A nanobody against a bacterial DUF1844 protein

The binder studied here covers a largely helical surface of a DUF1844 domain-containing protein from Planctomycetota, where nonpolar side chains lie among acidic and other polar ones. It is a nanobody of 126 residues and approaches this surface mainly through its CDR2 and CDR3 loops. None of these binders has been made or assayed, and all structures and effects on binding are computed.

The target sequence is: MSETEATILSRLVDPETPTLSEEAARSILAMRFSADDEATMHVLLDKANAGTITPDEQEVADTYERIGHMLALMQSKARLSLKDSPSAA

The starting binder is: QVQLQESGGGLVAAGGSLRLSCAASGNSIDNYIVGWYRQAPGKERELVASITVGGFTKYADSVKGRFTISRDNAKNTVYLAMASLKPEDTAVYYCAAKEPSRGRGLVLRPSDDLYWGQGTQVTVSS

Backbone model:
Amino acid sequence: MSETEATILSRLVDPETPTLSEEAARSILAMRFSADDEATMHVLLDKANAGTITPDEQEVADTYERIGHMLALMQSKARLSLKDSPSAA
Amino acid sequence: QVQLQESGGGLVAAGGSLRLSCAASGNSIDNYIVGWYRQAPGKERELVASITVGGFTKYADSVKGRFTISRDNAKNTVYLAMASLKPEDTAVYYCAAKEPSRGRGLVLRPSDDLYWGQGTQVTVSS
């Protein structure tokens, strides 16, 4: 992920500010990649480690990483929001 | 320029659980691939688990199903939840991090130019 994208995402999500409602935070924490997406990325990581990943495969891996980073920031915010809630999930 | 500090190690009975923490300072961890290594007496360091910037994880076969790596970018911290601990899990556990420039850094290797924590001892008694 480019440094510009990472900076924009961090400002957009603002993960250190616990402003999500309990319902929204729970929904965000339930989001996950499908088993097929996890398996696809596992194969791509193995190819990257072995040095056999192609440029097209690298672009797919970069796309997974970019989307995953955004989800991770949102889930960090969600966890922090639930920590401040009286009915934490 | 990231500094890493592990915590949460200790003595635990076989079958027990521990959660290790790797707190980062000096820079945000959210753009780093992070992993946990361990070194048992008389053995080489081995990668136990790693997590990419995007949150994808990889585990050593010896810990798969028992250990879970996770990251909390808001707290600038990476965790290793260890369950069903065995005496052979006894080791010093180290947190390590690498900047994943241009996607080439999807894997953490001991030969990479890694930032290392000081380590935390985990001892599993039978």
């Amino acid at each position: 992920m480019s440094e510009t994208e990472a900076t924009i995402l961090s400002r957009l999500v603002d993960p250190e500010t616990p402003t999500l409602s309990e319902e929204a935070a729970r929904s965000i924490l339930a989001m996950r990649f499908s088993a097929d997406d996890e398996a696809t990325m596992h194969v791509l990581l193995d190819k990257a480690n072995a040095g056999t990943i192609t440029p097209d495969e690298q672009e797919v891996a970069d796309t997974y990483e970019r989307i995953g980073h955004m989800l991770a920031l949102m889930q960090s915010k969600a966890r922090l929001s639930l920590k401040d809630s009286p009915s934490a999930a | 320029q990231v500094q890493l500090q592990e915590s949460g190690g200790g003595l635990v009975a076989a079958g027990g659980s521990l959660r290790l923490s790797c707190a980062a300072s000096g820079n945000s961890i959210d753009n780093y691939i992070v992993g946990w290594y361990r070194q048992a007496p008389g053995k080489e360091r081995e990668l136990v688990a790693s997590i990419t910037v995007g949150g994808f994880t990889k585990y050593a076969d010896s810990v798969k199903g028992r250990f879970t790596i996770s990251r909390d970018n808001a707290k600038n911290t990476v965790y290793l939840a260890m369950a069903s601990l065995k005496p052979e899990d006894t080791a010093v556990y180290y947190c390590a991090a690498k900047e994943p420039s241009r996607g080439r850094g999807l894997v953490l290797r001991p030969s990479d130019d890694l930032y290392w924590g000081q380590g935390t001892q985990v001892t599993v008694s039978s």

Residues are numbered sequentially along each chain, without an antibody numbering scheme. In the starting model, the binder's Thr52 and the backbone of Val53 and Gly54 hydrogen-bond to the target's Glu65, while Phe56 lies against a mostly nonpolar patch. Each design is built on the running best, initially this starting binder, and compared with it.

Consider V107M, in CDR3. The predicted affinity falls far below that of the running best. The binder's Val107 rests against the target's Asn49, but with methionine there the complex cannot be modelled reliably. A long, flexible side chain may be a poor substitute for compact, branched valine, although no dependable structure shows why.

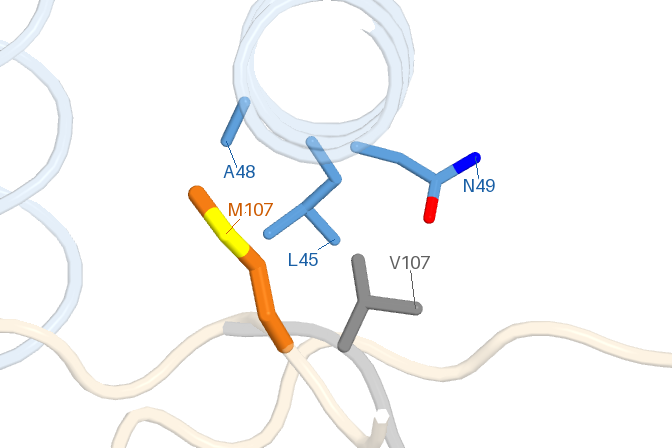
V107M overlaid on the earlier pose near the target's Leu45, Ala48 and Asn49, with the old side chain in gray, the new one in orange and target residues in blue. Each close-up shows one of several predicted models, with close polar atoms joined by dashes; the discussion ignores those that don't recur across predictions.

N31P and G103M together are expected to weaken binding greatly. Asn31 in CDR1 only grazes the target's Ala6 and His69, and Gly103 in CDR3 has no lasting contact, yet the variant has no credible binding mode. Introducing proline and removing glycine both restrict the backbone, so either could distort its loop.

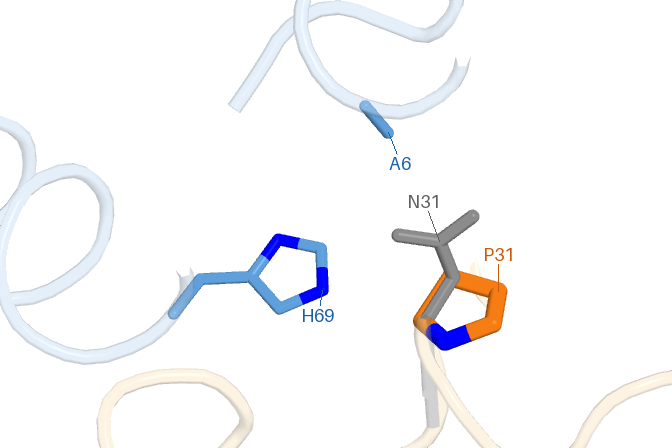
N31P overlaid on the earlier pose, with the target's Ala6 and His69.

For R104N, in CDR3, the predicted consequence is a gain in binding. Arg104 merely brushes the target's Gln58, and the asparagine makes no steady contact in this model, although the binder's Leu106 now reaches the target's Ala61. The shorter side chain may let the loop settle, but the contacts offer little explanation. This design becomes the running best.

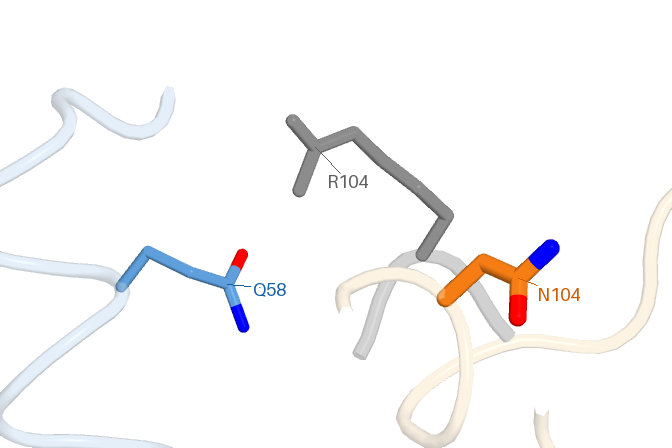
R104N beside the target's Gln58.

The complex bearing V53Q and V107L is likely much looser than that of the running best. Val53 in CDR2 lies against the target's His69, and Val107 against Ala48 and Asn49. With both valines enlarged, the binder cannot be placed with confidence. Either site may be short of room, and this design cannot separate them.

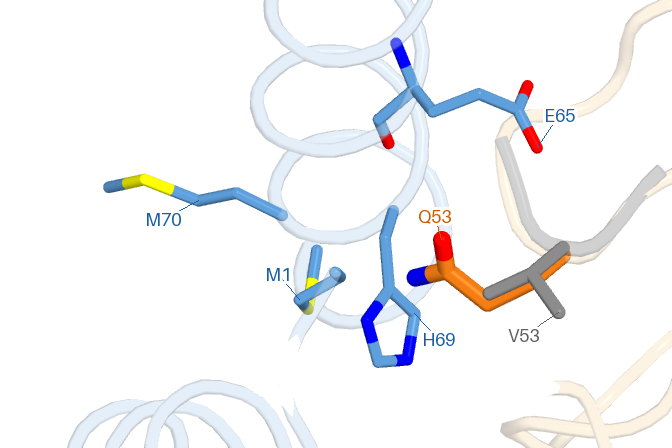
V53Q overlaid on the earlier pose, with the target's Glu65, His69 and Met70.

Consider T57N with V107N. Relative to the running best, the computed affinity is sharply lowered. Thr57 in CDR2 sits at the fringe of the target's His42 and Leu45, whereas Val107 presses on Ala48 and Asn49, and no trustworthy complex emerges without them. Losing the nonpolar valine is a plausible cause, though the threonine may matter too.

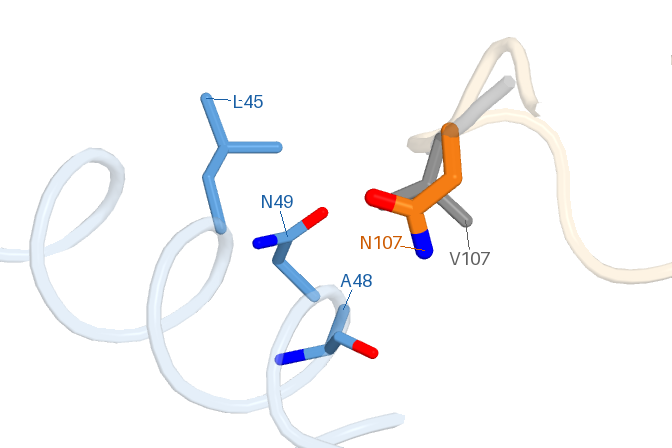
V107N overlaid on the earlier pose, with the target's Leu45, Ala48 and Asn49.

D30E and K58Y together are expected to improve binding. In CDR1, Asp30 skims the target's His69 and Leu73, and the glutamate only skims Leu73. In CDR2, Lys58 forms a salt bridge with the target's Asp46 and touches Asn49, while the tyrosine lies against both. The binder's framework Lys64 takes over the salt bridge, and Thr52 gains contact with the target's Leu45. The interface thus seems to add an aromatic surface without losing its charge pairing, although neither mutation can be credited alone. Both enter the running best.

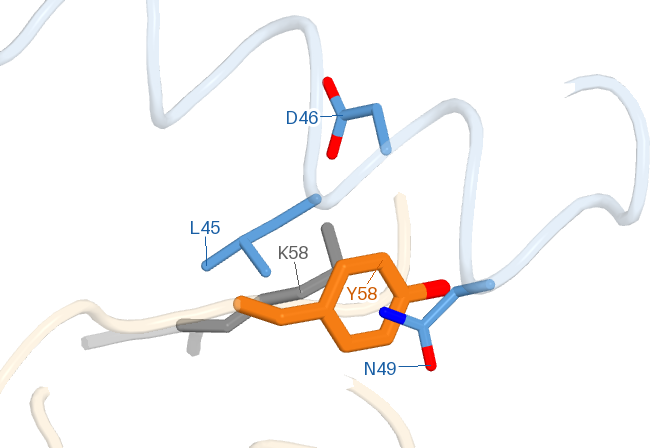
K58Y with the target's Leu45, Asp46 and Asn49.

For G54K with T57V, the prediction is a large loss of binding. The backbone of the binder's Gly54 hydrogen-bonds to the target's Glu65, while Thr57 hardly reaches Leu45. The variant yields no reliable pose. A side chain at position 54 could crowd the target helix or alter the CDR2 turn, but the effect of T57V remains mixed in.

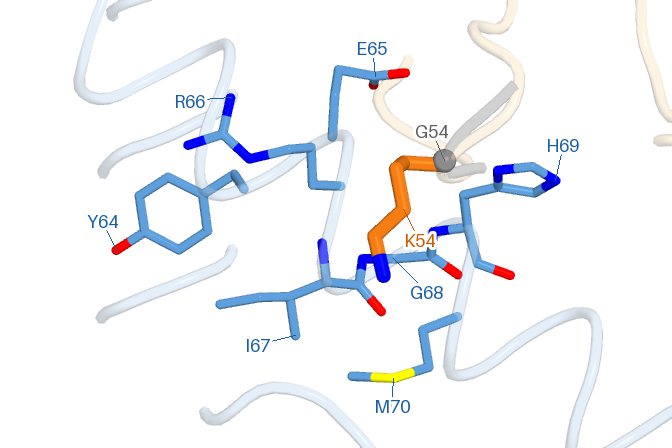
G54K overlaid on the earlier pose, with the target's Tyr64, Glu65, Gly68 and His69.

With V107L and R109Q, the complex is likely far looser. Leucine preserves the valine's contacts with the target's Ala48 and Asn49, but glutamine loses the hydrogen bonds that Arg109, also in CDR3, donates to their backbone. The Thr52 contact with Leu45 and the Lys64 salt bridge disappear, as does a hydrogen bond that the binder's Asn104 makes to the target's Gln58 in the running best. Glutamine may be too short to replace arginine, though leucine could share the responsibility.

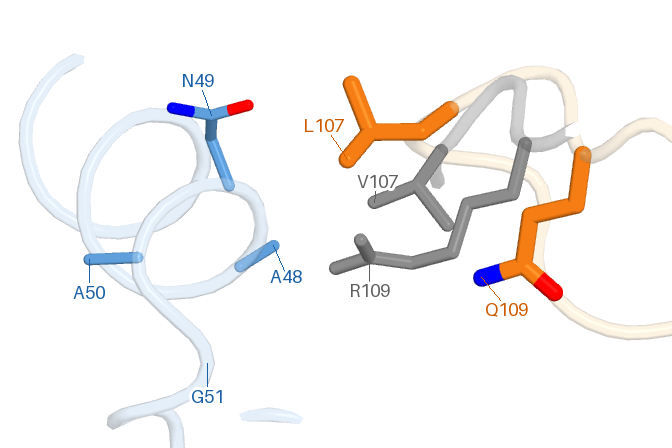
V107L and R109Q near the target's Ala48, Asn49, Ala50 and Gly51.

Consider G54E with Y58S. The modelled affinity is again greatly lowered, and the binder's position is left uncertain. The glutamate would put a negative charge near the target's Glu65, while serine removes the ring that covers Asp46 and Asn49. Since designs with either charge at position 54 fare poorly, the presence of any side chain may be the difficulty, although each carries a second mutation.

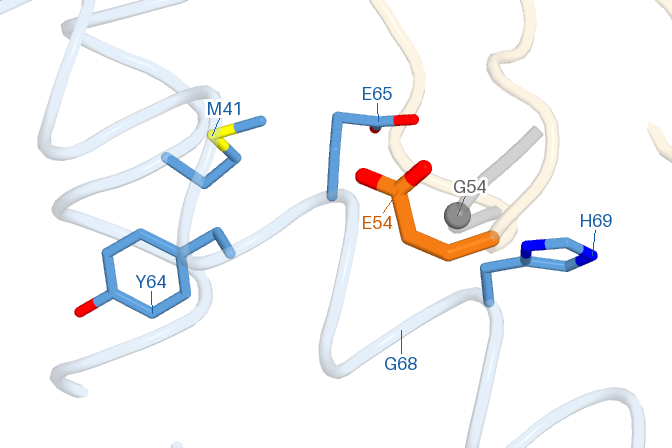
G54E overlaid on the earlier pose, with the target's Tyr64, Glu65, Gly68 and His69.

S28I with N104R is expected to leave binding about as it is. Position 28 in CDR1 makes no steady target contact as either residue. Restoring Arg104 exchanges the hydrogen bond to the target's Gln58 for a glancing touch. The binder's Val53 regains its backbone hydrogen bond to Glu65, while Thr52 and Leu106 lose packing against Glu65 and Ala48, respectively. These changes may offset one another, which suggests that the advantage of Asn104 depends on context. The running best is unchanged.

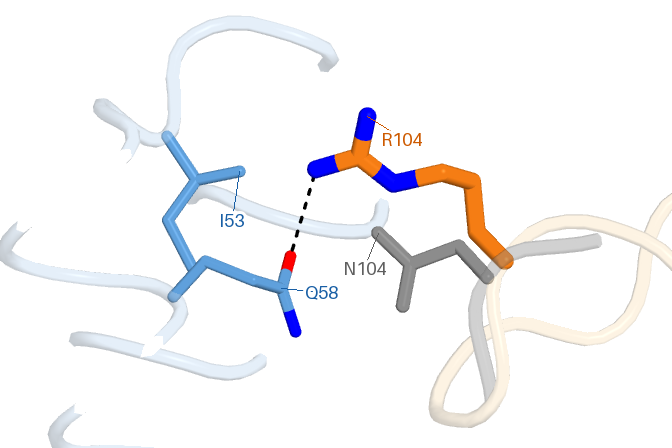
N104R near the target's Ile53 and Gln58.

For Y58E alone, the computed result is a large loss of binding. Where the binder's tyrosine covers the target's Asp46 and Asn49, the glutamate hydrogen-bonds to His42 and touches Leu45, but also brings its negative charge close to Asp46. The Lys64 salt bridge and the Asn104 hydrogen bond are lost. Repulsion and the missing ring probably outweigh the new bond.

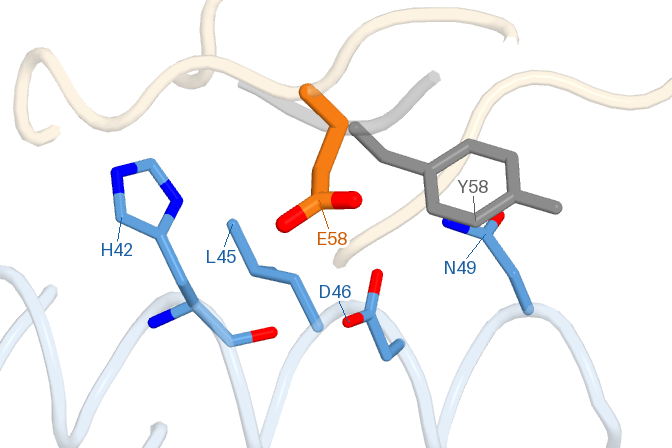
Y58E with the target's His42, Leu45, Asp46 and Asn49.

The complex bearing E30I is likely tighter than that of the running best. The binder's Glu30 scarcely meets the target's Leu73, whereas isoleucine nestles against both Ala72 and Leu73. The neighbouring Asn31 gains a hydrogen bond to the target's His69, and the Val53 backbone bonds to Glu65. A nonpolar side chain evidently suits this patch better than a carboxylate and may draw CDR1 onto the helix. Ile30 is carried forward.

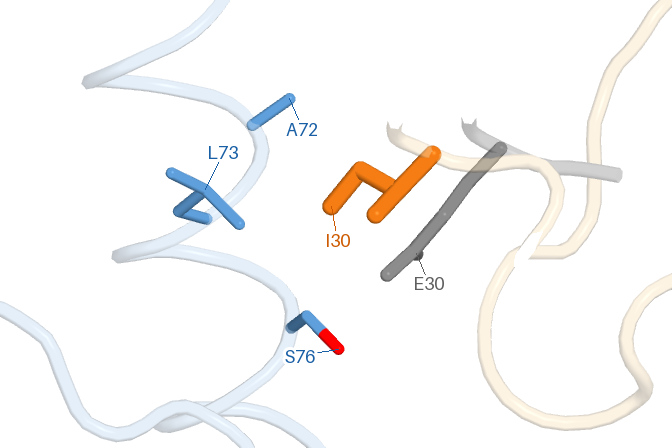
E30I with the target's Ala72, Leu73 and Ser76.

Consider T52W, in CDR2. The predicted affinity is much lower than that of the running best. Thr52 touches the target's Leu45 and Glu65 and hydrogen-bonds to the latter. Tryptophan extends the contact to Met41 and Tyr64, but loses that bond, and the binder shifts. Its Ile30 leaves Ala72 and Leu73, its Asn31 moves from His69 to Ala72 and Ser76, and its framework Leu47 forms a backbone hydrogen bond to Asn49. The bulky ring appears to gain local contact at the expense of the overall fit.

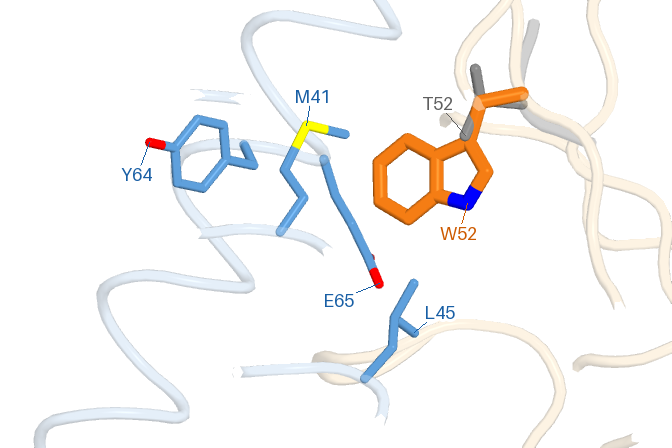
T52W with the target's Met41, Leu45, Tyr64 and Glu65, the old binder being laid onto the new pose.

V53K is expected to weaken binding. Lysine still lies against the target's His69, but the backbone hydrogen bond to Glu65 is lost, and no salt bridge replaces it. The binder's Ile30 also parts from Ala72, and Tyr58 from Leu45. As the earlier design containing Gln53 also hints, a compact nonpolar residue may seat CDR2 better than a long polar one.

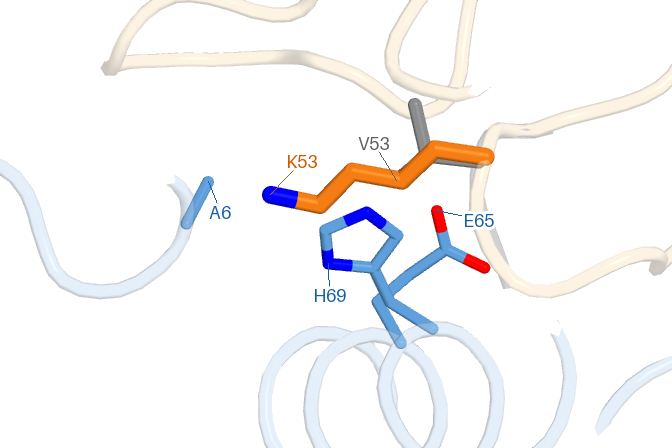
V53K with the target's Ala6, Glu65 and His69.

For F56I, in CDR2, the model indicates a large loss of binding. Phe56 sits among the target's Phe33, Met41 and Tyr64. Isoleucine keeps Met41 but abandons both aromatic partners for His42 and Leu45. The binder's Tyr58 and Lys64 also lose their contacts with Asp46, and Leu106 loses Leu45. Hydrophobicity alone seems insufficient here, and the reach and flat shape of the ring probably matter.

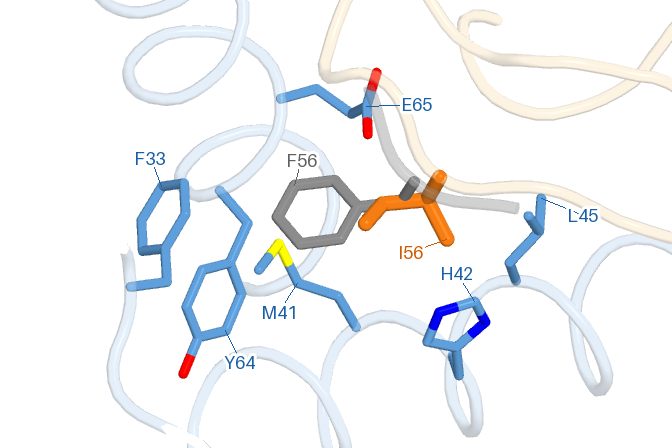
F56I with the target's Phe33, Met41, His42, Leu45 and Tyr64.

With L106H, in CDR3, the complex is likely looser. Leu106 spans the target's Leu45, Ala48, Ala61 and Glu65. Histidine stays against Ala61 and Glu65, touches Asp62 and hydrogen-bonds to Gln58 and Asp62, but gives up Leu45 and Ala48. The binder's Tyr58 loses Leu45 as well. The new polar bonds apparently fail to repay the lost nonpolar contact.

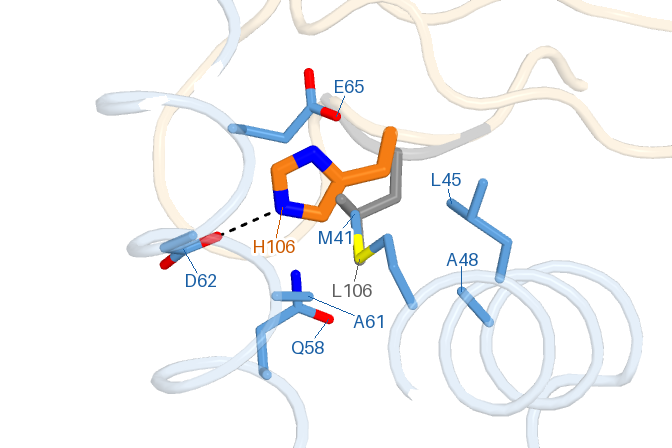
L106H with the target's Leu45, Ala48, Gln58, Ala61, Asp62 and Glu65.

The best design overall is therefore the one obtained with E30I, which differs from the start by D30I, K58Y and R104N. It is predicted to bind far better than the starting nanobody, and its interface is modelled with confidence.

Its sequence is: QVQLQESGGGLVAAGGSLRLSCAASGNSIINYIVGWYRQAPGKERELVASITVGGFTYYADSVKGRFTISRDNAKNTVYLAMASLKPEDTAVYYCAAKEPSRGNGLVLRPSDDLYWGQGTQVTVSS

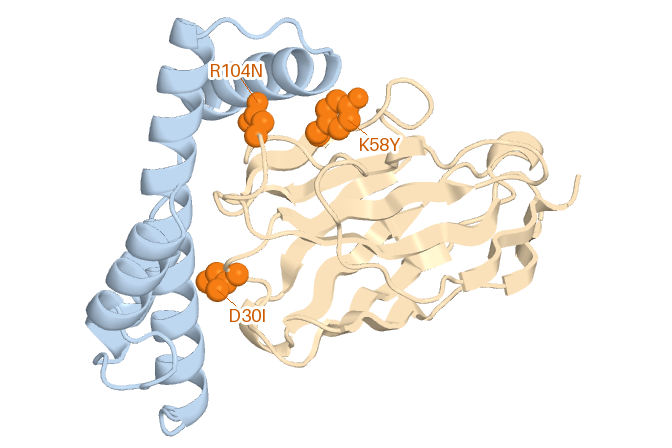
The whole final complex, with the target in pale blue, the binder in pale orange and the side chains that differ from the start as orange spheres.

The predictions favor a binder whose CDR2 fits closely around the target's Glu65, with a small hydrogen-bonding residue at position 52, a compact nonpolar one at 53 and probably glycine at 54. They favor an aromatic ring at 56 for the target's Phe33, Met41 and Tyr64, and tyrosine at 58 over Leu45, Asp46 and Asn49, with the binder's Lys64 pairing with Asp46. In CDR1, a nonpolar residue at 30 suits the target's Ala72 and Leu73, while Asn31 bonds to His69. In CDR3, they favor leucine at 106 and valine at 107 against the surface around the target's Ala48, with weaker evidence for Asn104 and Arg109. They argue against bulk at 52, long side chains at 53 or 107, a negative charge beside the target's Asp46, and trading established nonpolar contacts for extra hydrogen bonds.